The target is the tail terminator from Corynebacterium, possibly just one domain of it. The site combines helices and loops: the helical part presents arginines, methionines and a threonine, while the loops contribute aspartates, prolines and a glycine.

Target sequence: MMWMKRDAAELVLSRLRRAFDPVDIISDTLPPKWTPRDGPRVVVVSDGVPYSSRGWTREVVRITVHCGDLRTANRMLNMIDGHLTKPTSTGWAFSIKPATNRIVRPDSRIGGFVASAAFNVATNRKVA

The binder is a nanobody (VHH), which starts as: QVQLQESGGGLVQPGGSLRLSCAASGFTSDLYSMSWVRQAPGEGREWVSTINVFLGDIYYADSVKGRFTIARDNVKNTLYLLMDSLKSDDTAVYYCARSHFWSREPQYWGQGTQVTVSS

This is the structural model for those sequences.
């Protein structure tokens, strides 16, 4: 019997897509031709698995808001943080906590601003 | 399903006041803006005022600035337009509209309420 790691980035992505409308601005990649005039985009990716045991893992999930202005980017990230860190009855995660300080800056490569934060997501393994 | 229903229109004398209401239901998040848009007989639609619900920012058309006030009651999910110092030029059907806060294109419209300013 094999105990599989859950994909914490996928689970966070799915949770955010159920909680916020429209769902198509929240994904695992930024569209290649996105510009700041296209409205906000939320990108959810894994930054790795710094802890792994037989029963559970801690995965770092990074959330980045791409947006045309700083205030909007910050506010969206605040909203996402509030949603992820409130108590929930989900069976897949037993802890979601901030991992790093927030980074907010202009994006000189594509324009606009990014607001980014990482979260430690502790999940129980599942039977494969 | 998002539903928008306006009320509070009527006949008023120049210089008078009215309060329009827009009852809104079916929200899933705060990622939207609410607007008032009006249409006079034989004319196109004219934007009046917008509140960005997500950021709290409020905007007015120059033609109504200082006379109209947009407000929202989060508990009742109701949008208001407080209209003071009404002029005959304000005669129109007033519509409530909703869009994503980053979009200028409304996705949902109410049916409208008639405001008539006449002596």
């Amino acid at each position: 019997m094999m105990w599989m790691k859950r994909d914490a980035a996928e689970l966070v992505l799915s949770r955010l897509r159920r909680a916020f409308d429209p769902v198509d601005i929240i994904s695992d990649t930024l569209p290649p031709k996105w510009t700041p005039r296209d409205g906000p985009r939320v990108v959810v990716v894994s930054d790795g698995v710094p802890y792994s045991s037989r029963g559970w893992t801690r995965e770092v999930v990074r959330i980045t808001v791409h947006c045309g202005d700083l205030r909007t980017a910050n506010r969206m990230l605040n909203m996402i943080d509030g949603h992820l860190t409130k108590p929930t009855s989900t069976g897949w995660a037993f802890s979601i906590k901030p991992a790093t300080n927030r980074i907010v800056r202009p994006d000189s490569r594509i324009g606009g601003f990014v607001a980014s934060a990482a979260f430690n997501v502790a999940t129980n393994r599942k039977v494969a | 399903q998002v539903q928008l229903q306006e009320s509070g229109g009527g006949l008023v004398q120049p210089g008078g006041s009215l309060r329009l209401s827009c009852a809104a239901s079916g929200f899933t998040s705060d990622l939207y803006s609410m607007s008032w848009v009006r249409q006079a007989p034989g004319e196109g639609r004219e934007w009046v005022s917008t509140i960005n619900v997500f950021l709290g920012d409020i905007y007015y058309a120059d033609s109504v600035k200082g006379r109209f006030t947009i407000a929202r009651d989060n508990v009742k999910n109701t949008l208001y337009l407080l209209m003071d110092s009404l002029k005959s030029d304000d005669t129109a059907v007033y519509y409530c509209a909703r869009s994503h806060f980053w979009s200028r294109e409304p996705q949902y419209w109410g049916q409208g309420t008639q405001v008539t300013v006449s002596s």

All structures and binding effects described here are computed, and none has been measured. Residues are numbered sequentially along each chain, with no antibody numbering scheme.

## Mutant 1: L55I

L55I, in the binder's CDR2, gives a large predicted loss against the starting design. Leu55 rests against the target's Arg71 and Arg75, and its backbone hydrogen-bonds to Arg71. With isoleucine, the binder has no reliable placement. The edit moves the side chain's branch next to the backbone, which this version of the binder may accommodate poorly.

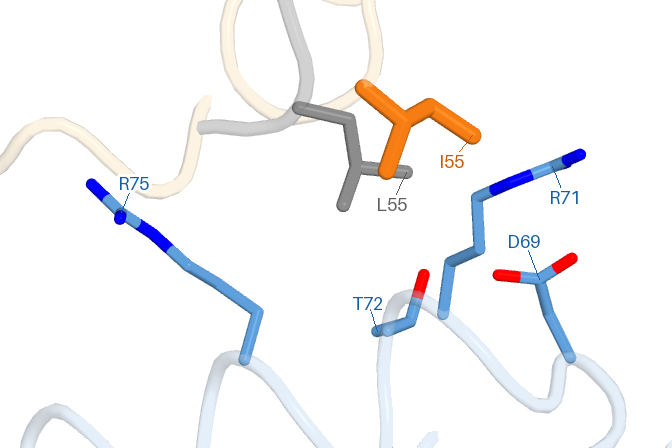
L55I, with the old side chain in gray, the new one in orange, and target residues Asp69, Arg71, Thr72 and Arg75 in blue. Here and below, any dashes link polar atoms that lie close in one sampled model; the text follows the consensus of the predictions, so the two can differ.

## Mutant 2: D57P

A large predicted loss follows from D57P in CDR2. Asp57 forms a salt bridge with the target's Arg71, and the proline variant has no dependable pose. Proline both removes the charge and constrains the backbone, so either could be responsible.

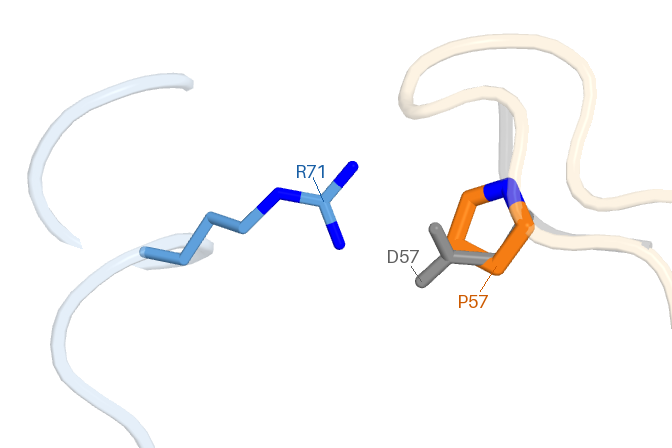
D57P laid onto the earlier design's pose, with target Arg71.

## Mutant 3: L31I

In CDR1, L31I comes out as a large predicted loss. Leu31 makes hydrophobic contact with the target's Phe20 and Met79, whereas the Ile31 binder cannot be placed with confidence. Both side chains are nonpolar and equal in size, which points to shape or backbone preference as the cause.

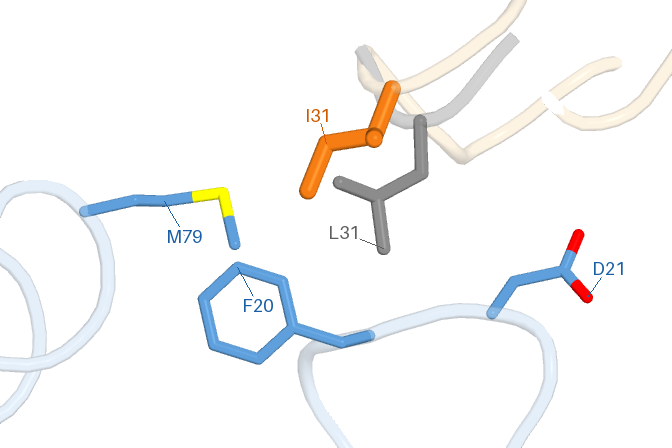
L31I overlaid on the earlier pose, with target Phe20, Asp21 and Met79.

## Mutant 4: H100Y

H100Y, in CDR3, gives a predicted gain. His100 lies against the target's Pro22. Tyr100 keeps that contact and also touches and hydrogen-bonds to the target's Asp21, while the binder's Phe54 picks up a contact with target Thr72.

Tyrosine plausibly suits this loop because an aromatic face sits well on a proline ring and a hydroxyl can donate a hydrogen bond to aspartate. H100Y is carried forward in the best design so far.

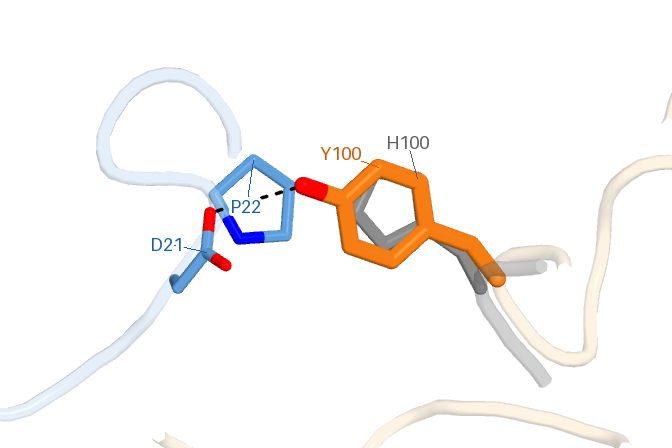
H100Y beside target Asp21 and Pro22.

## Mutant 5: W102Y

The CDR3 edit W102Y brings a large predicted loss. Trp102 spans the target's Pro22, Ile25, Gly39 and Pro40, and no convincing complex emerges with tyrosine. A single ring probably covers too little of this largely nonpolar patch.

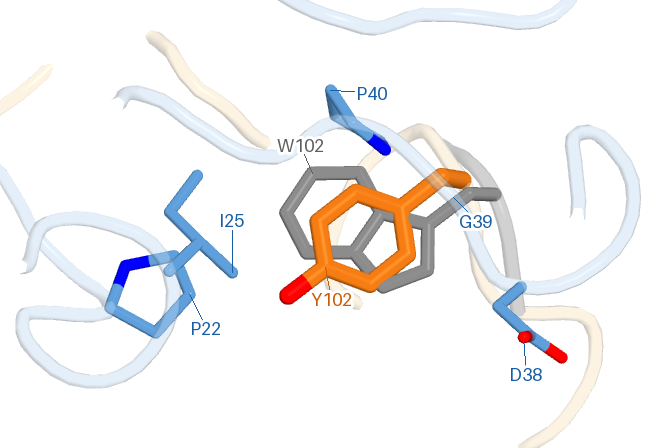
W102Y with target Pro22, Ile25, Asp38, Gly39 and Pro40.

## Mutant 6: L55D

For L55D in CDR2, the result is a large predicted loss. Leu55 lies along the target's Arg71 and Arg75, and aspartate leaves the binding pose uncertain. An acid beside two arginines looks attractive, but arginine also has a hydrocarbon stem, and this position may depend on nonpolar packing.

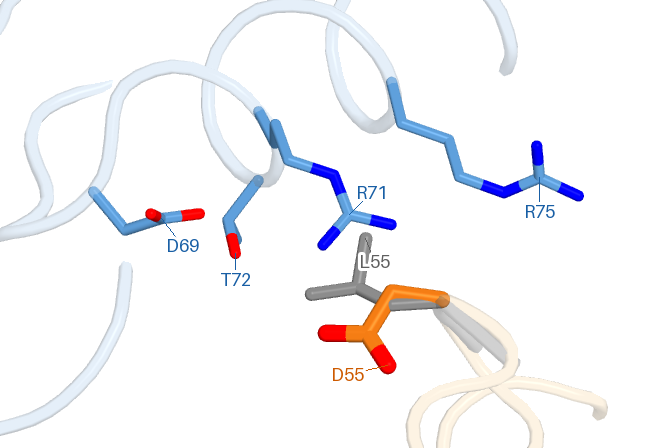
L55D laid onto the earlier pose, with target Asp69, Arg71, Thr72 and Arg75.

## Mutant 7: R98Y

R98Y, near the start of CDR3, produces a large predicted loss. Arg98 forms a salt bridge with the target's Asp21 in the starting design but only grazes it in the best design so far. The tyrosine variant has no reliable pose. So light a contact hardly explains the loss, and arginine may matter through its charge or by supporting the loop.

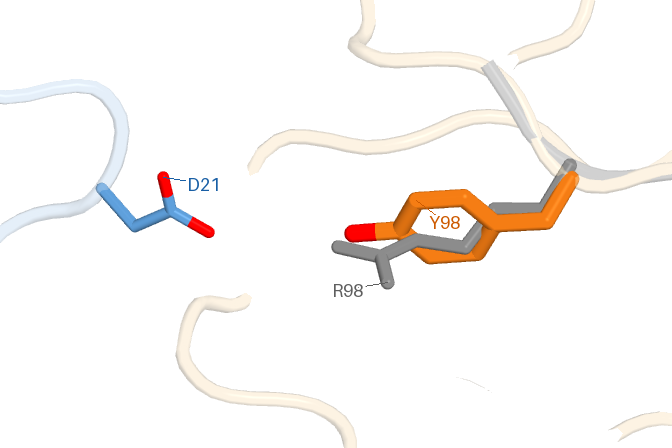
R98Y overlaid on the earlier pose, with target Asp21.

## Mutant 8: L55I

L55I, now made on the design carrying H100Y, yields a predicted gain. Leu55 rests on the target's Arg71 and Arg75, while Ile55 only brushes those two, Asp69 and Thr72. These lighter contacts do not account for the improvement.

The only sequence difference from mutant 1 is the binder's Tyr100, so the effect of this CDR2 edit depends on a residue in CDR3. Perhaps a better anchored CDR3 lets CDR2 adjust without unsettling the complex. The best design so far now carries H100Y+L55I.

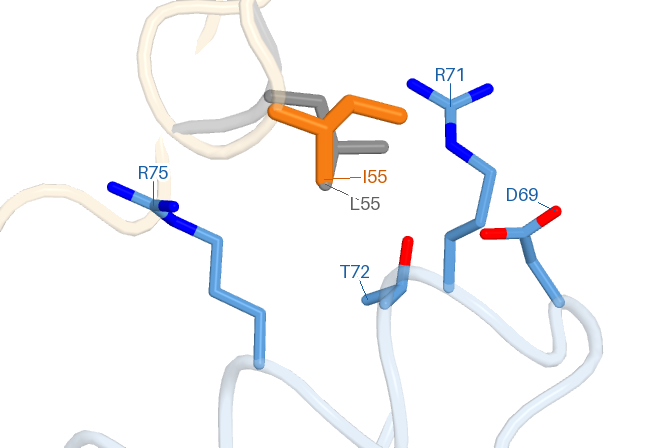
L55I with target Asp69, Arg71, Thr72 and Arg75.

## Mutant 9: F54D

With F54D in CDR2, the prediction is a large loss. Phe54 sits among the target's Thr72, Arg75, Met76 and Met79, and its backbone hydrogen-bonds to Arg75. The aspartate variant cannot be placed reliably. A short, charged side chain is presumably a poor replacement for a ring lying against two methionines.

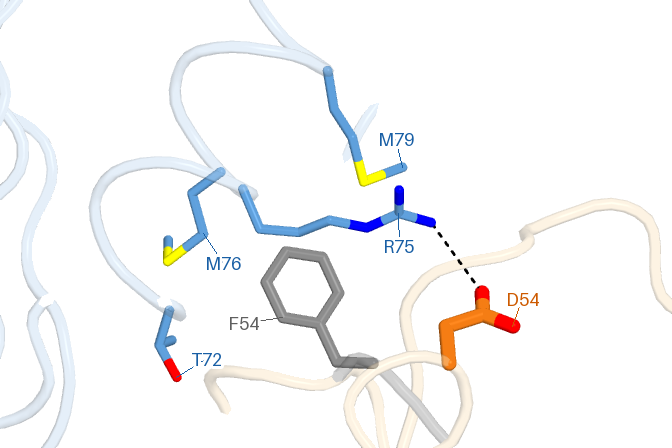
F54D with target Thr72, Arg75, Met76 and Met79.

## Mutant 10: F54R

F54R leads to a large predicted loss. In place of Phe54's contacts with the same helical patch, there is again no trustworthy pose. Arginine is long enough to pack but would bring positive charge near the target's Arg75. Since both charges fare badly, the simplest inference is that the position needs a hydrophobic group.

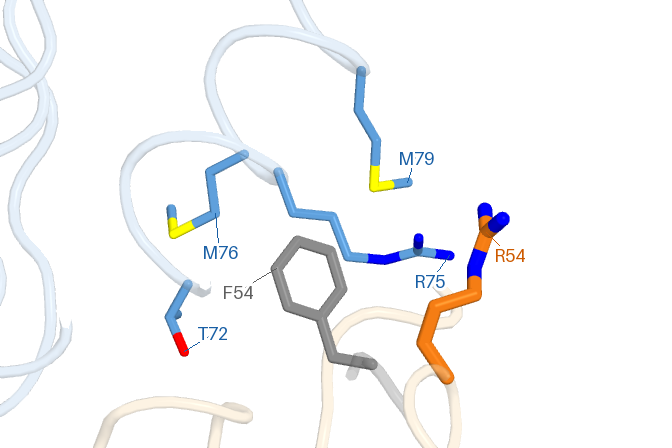
F54R with target Thr72, Arg75, Met76 and Met79.

## Mutant 11: S103K

The CDR3 edit S103K registers a predicted gain. Neither serine nor lysine makes a consistent contact with the target, so the contacts offer no explanation. An effect on loop shape or longer-range electrostatics is possible. The edit is kept, making H100Y+L55I+S103K the best design so far.

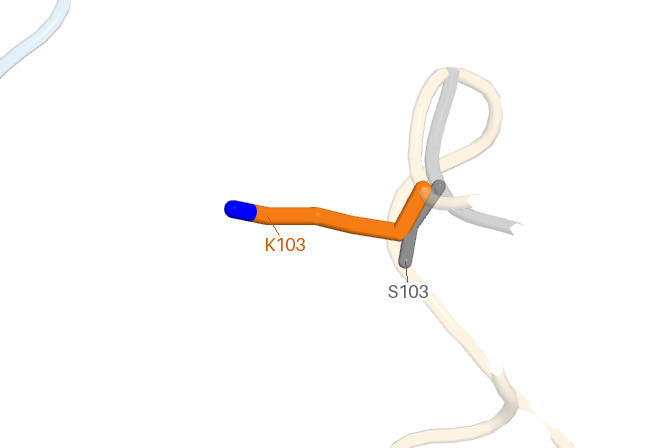
S103K, with no target residue close enough to be drawn.

## Mutant 12: S29D

S29D in CDR1 results in a large predicted loss. At this stage Ser29 touches the target's Asp21 and hydrogen-bonds to its backbone. With Asp29, no pose is well supported. The edit removes a hydroxyl donor and would put two acids side by side, both likely penalties.

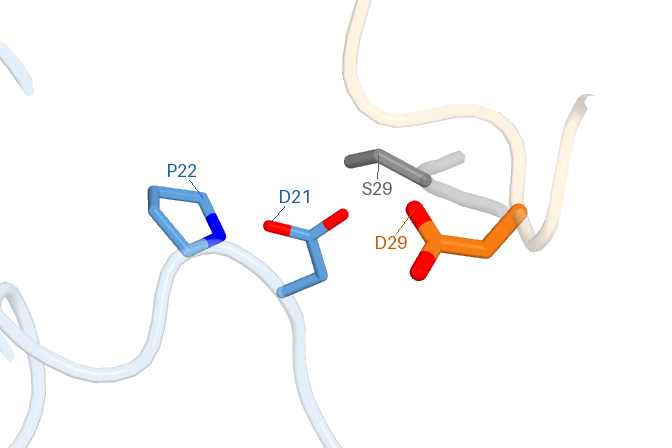
S29D laid onto the earlier pose, with target Asp21 and Pro22.

## Mutant 13: S29F

A large loss is predicted for S29F. Ser29's contacts with the target's Asp21 disappear, Phe29 finds no lasting partner, and the binder shifts. Its Thr28 loses a hydrogen bond to Asp21 and its Ile55 comes off target Thr72, although Trp102 gains contact with target Ile25. Together with S29D, this suggests that position 29 needs a small, neutral hydrogen-bonding side chain.

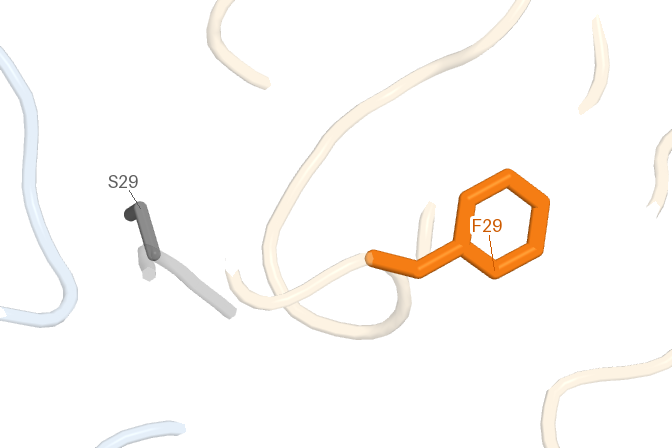
S29F with the old binder laid onto the new pose, and no target residue close enough to be drawn.

## Mutant 14: D30F

D30F, in CDR1, leaves predicted binding essentially unchanged. Asp30 and Phe30 both lie against the target's Met79, and the binder's Leu31 gains a contact with target Met76. The position seems to tolerate quite different side chains, but the extra packing brings no clear benefit, so Asp30 stays.

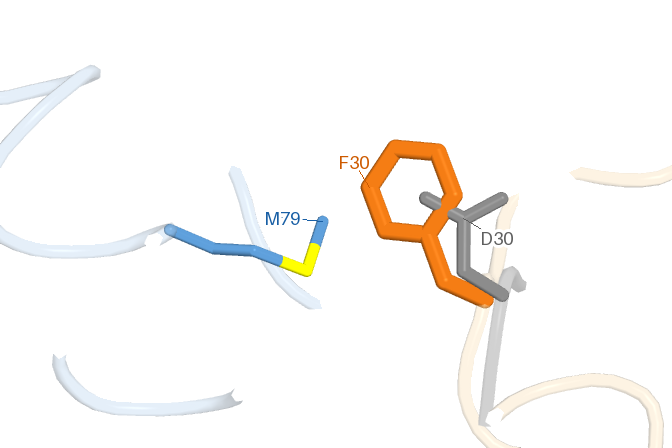
D30F beside target Met79.

## Mutant 15: D57E

In CDR2, D57E causes a large predicted loss. Asp57's salt bridge with the target's Arg71 gives way to a glancing contact from Glu57. The binder's Leu31, Tyr100 and Trp102 gain packing against target Met76, Asp21 and Ile25 respectively, but this does not compensate. Glutamate keeps the charge and adds one methylene, so the geometry of the salt bridge appears to matter.

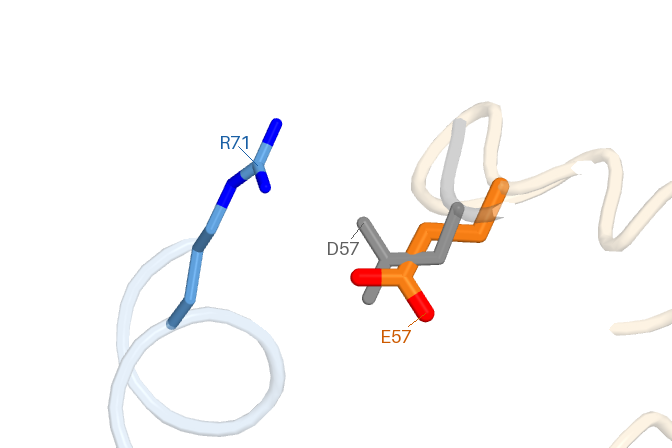
D57E beside target Arg71.

## Mutant 16: W102I

W102I in CDR3 shows a large predicted loss. Trp102 now covers the target's Pro22, Asp38, Gly39 and Pro40, while the isoleucine variant has no credible placement. As tyrosine also loses here, neither a smaller ring nor an aliphatic group seems able to replace the broad indole.

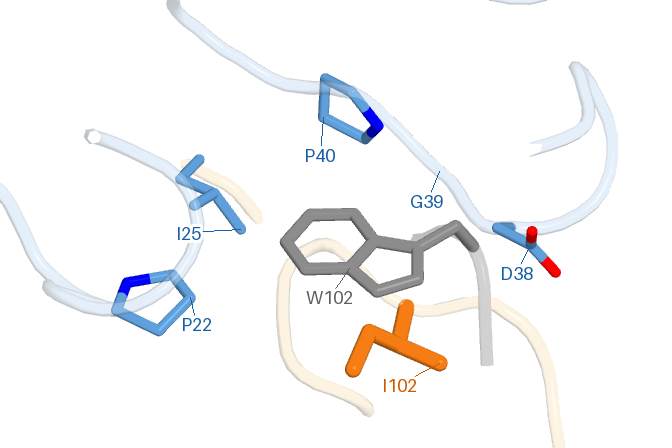
W102I overlaid on the earlier pose, with target Pro22, Ile25, Asp38, Gly39 and Pro40.

## What the predictions favor

The overall best design is mutant 11, carrying H100Y+L55I+S103K. It shows a large predicted gain over the start, and its interface is modelled with moderate confidence.

Final sequence: QVQLQESGGGLVQPGGSLRLSCAASGFTSDLYSMSWVRQAPGEGREWVSTINVFIGDIYYADSVKGRFTIARDNVKNTLYLLMDSLKSDDTAVYYCARSYFWKREPQYWGQGTQVTVSS

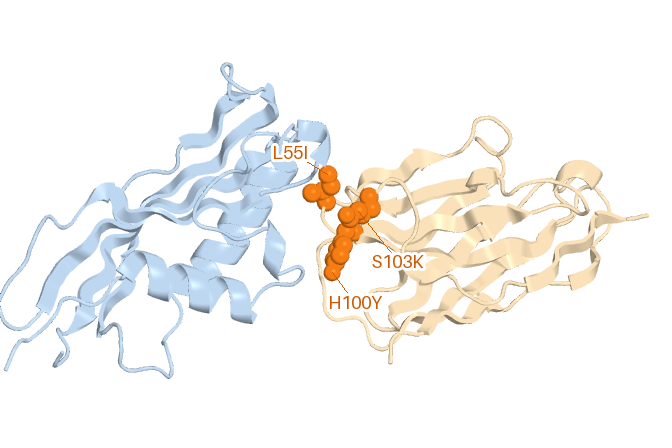
The whole final complex, with the target in pale blue, the binder in pale orange, and side chains that differ from the start as orange spheres.

Against the target's helical patch, the predictions favor a hydrophobic ring at binder position 54, lying on Thr72, Arg75, Met76 and Met79, and an aspartate at 57 to pair with Arg71. Position 55 does best with a nonpolar side chain, with isoleucine preferred only once Tyr100 is present. In the final model, Ile55 touches target Thr72 and its backbone hydrogen-bonds to Arg71.

On the loop side, the target's Asp21 takes hydrogen bonds from the binder's Thr28, Ser29 and Tyr100, all neutral residues bearing a hydroxyl. The surface around target Pro22 and Pro40 favors a broad tryptophan at binder position 102, with Phe101 alongside. Leu31, Arg98 and Lys103 are also favored in the binder, though the final contacts do not show why.

The edits to avoid are charges at 54, an acid at 55, an acid or a bulky ring at 29, smaller side chains at 102, and changes that disturb the salt bridge at 57. Even conservative swaps such as L31I, D57E and W102Y bring large predicted losses, and L55I shows that a rejected edit can be worth retesting after the interface changes elsewhere.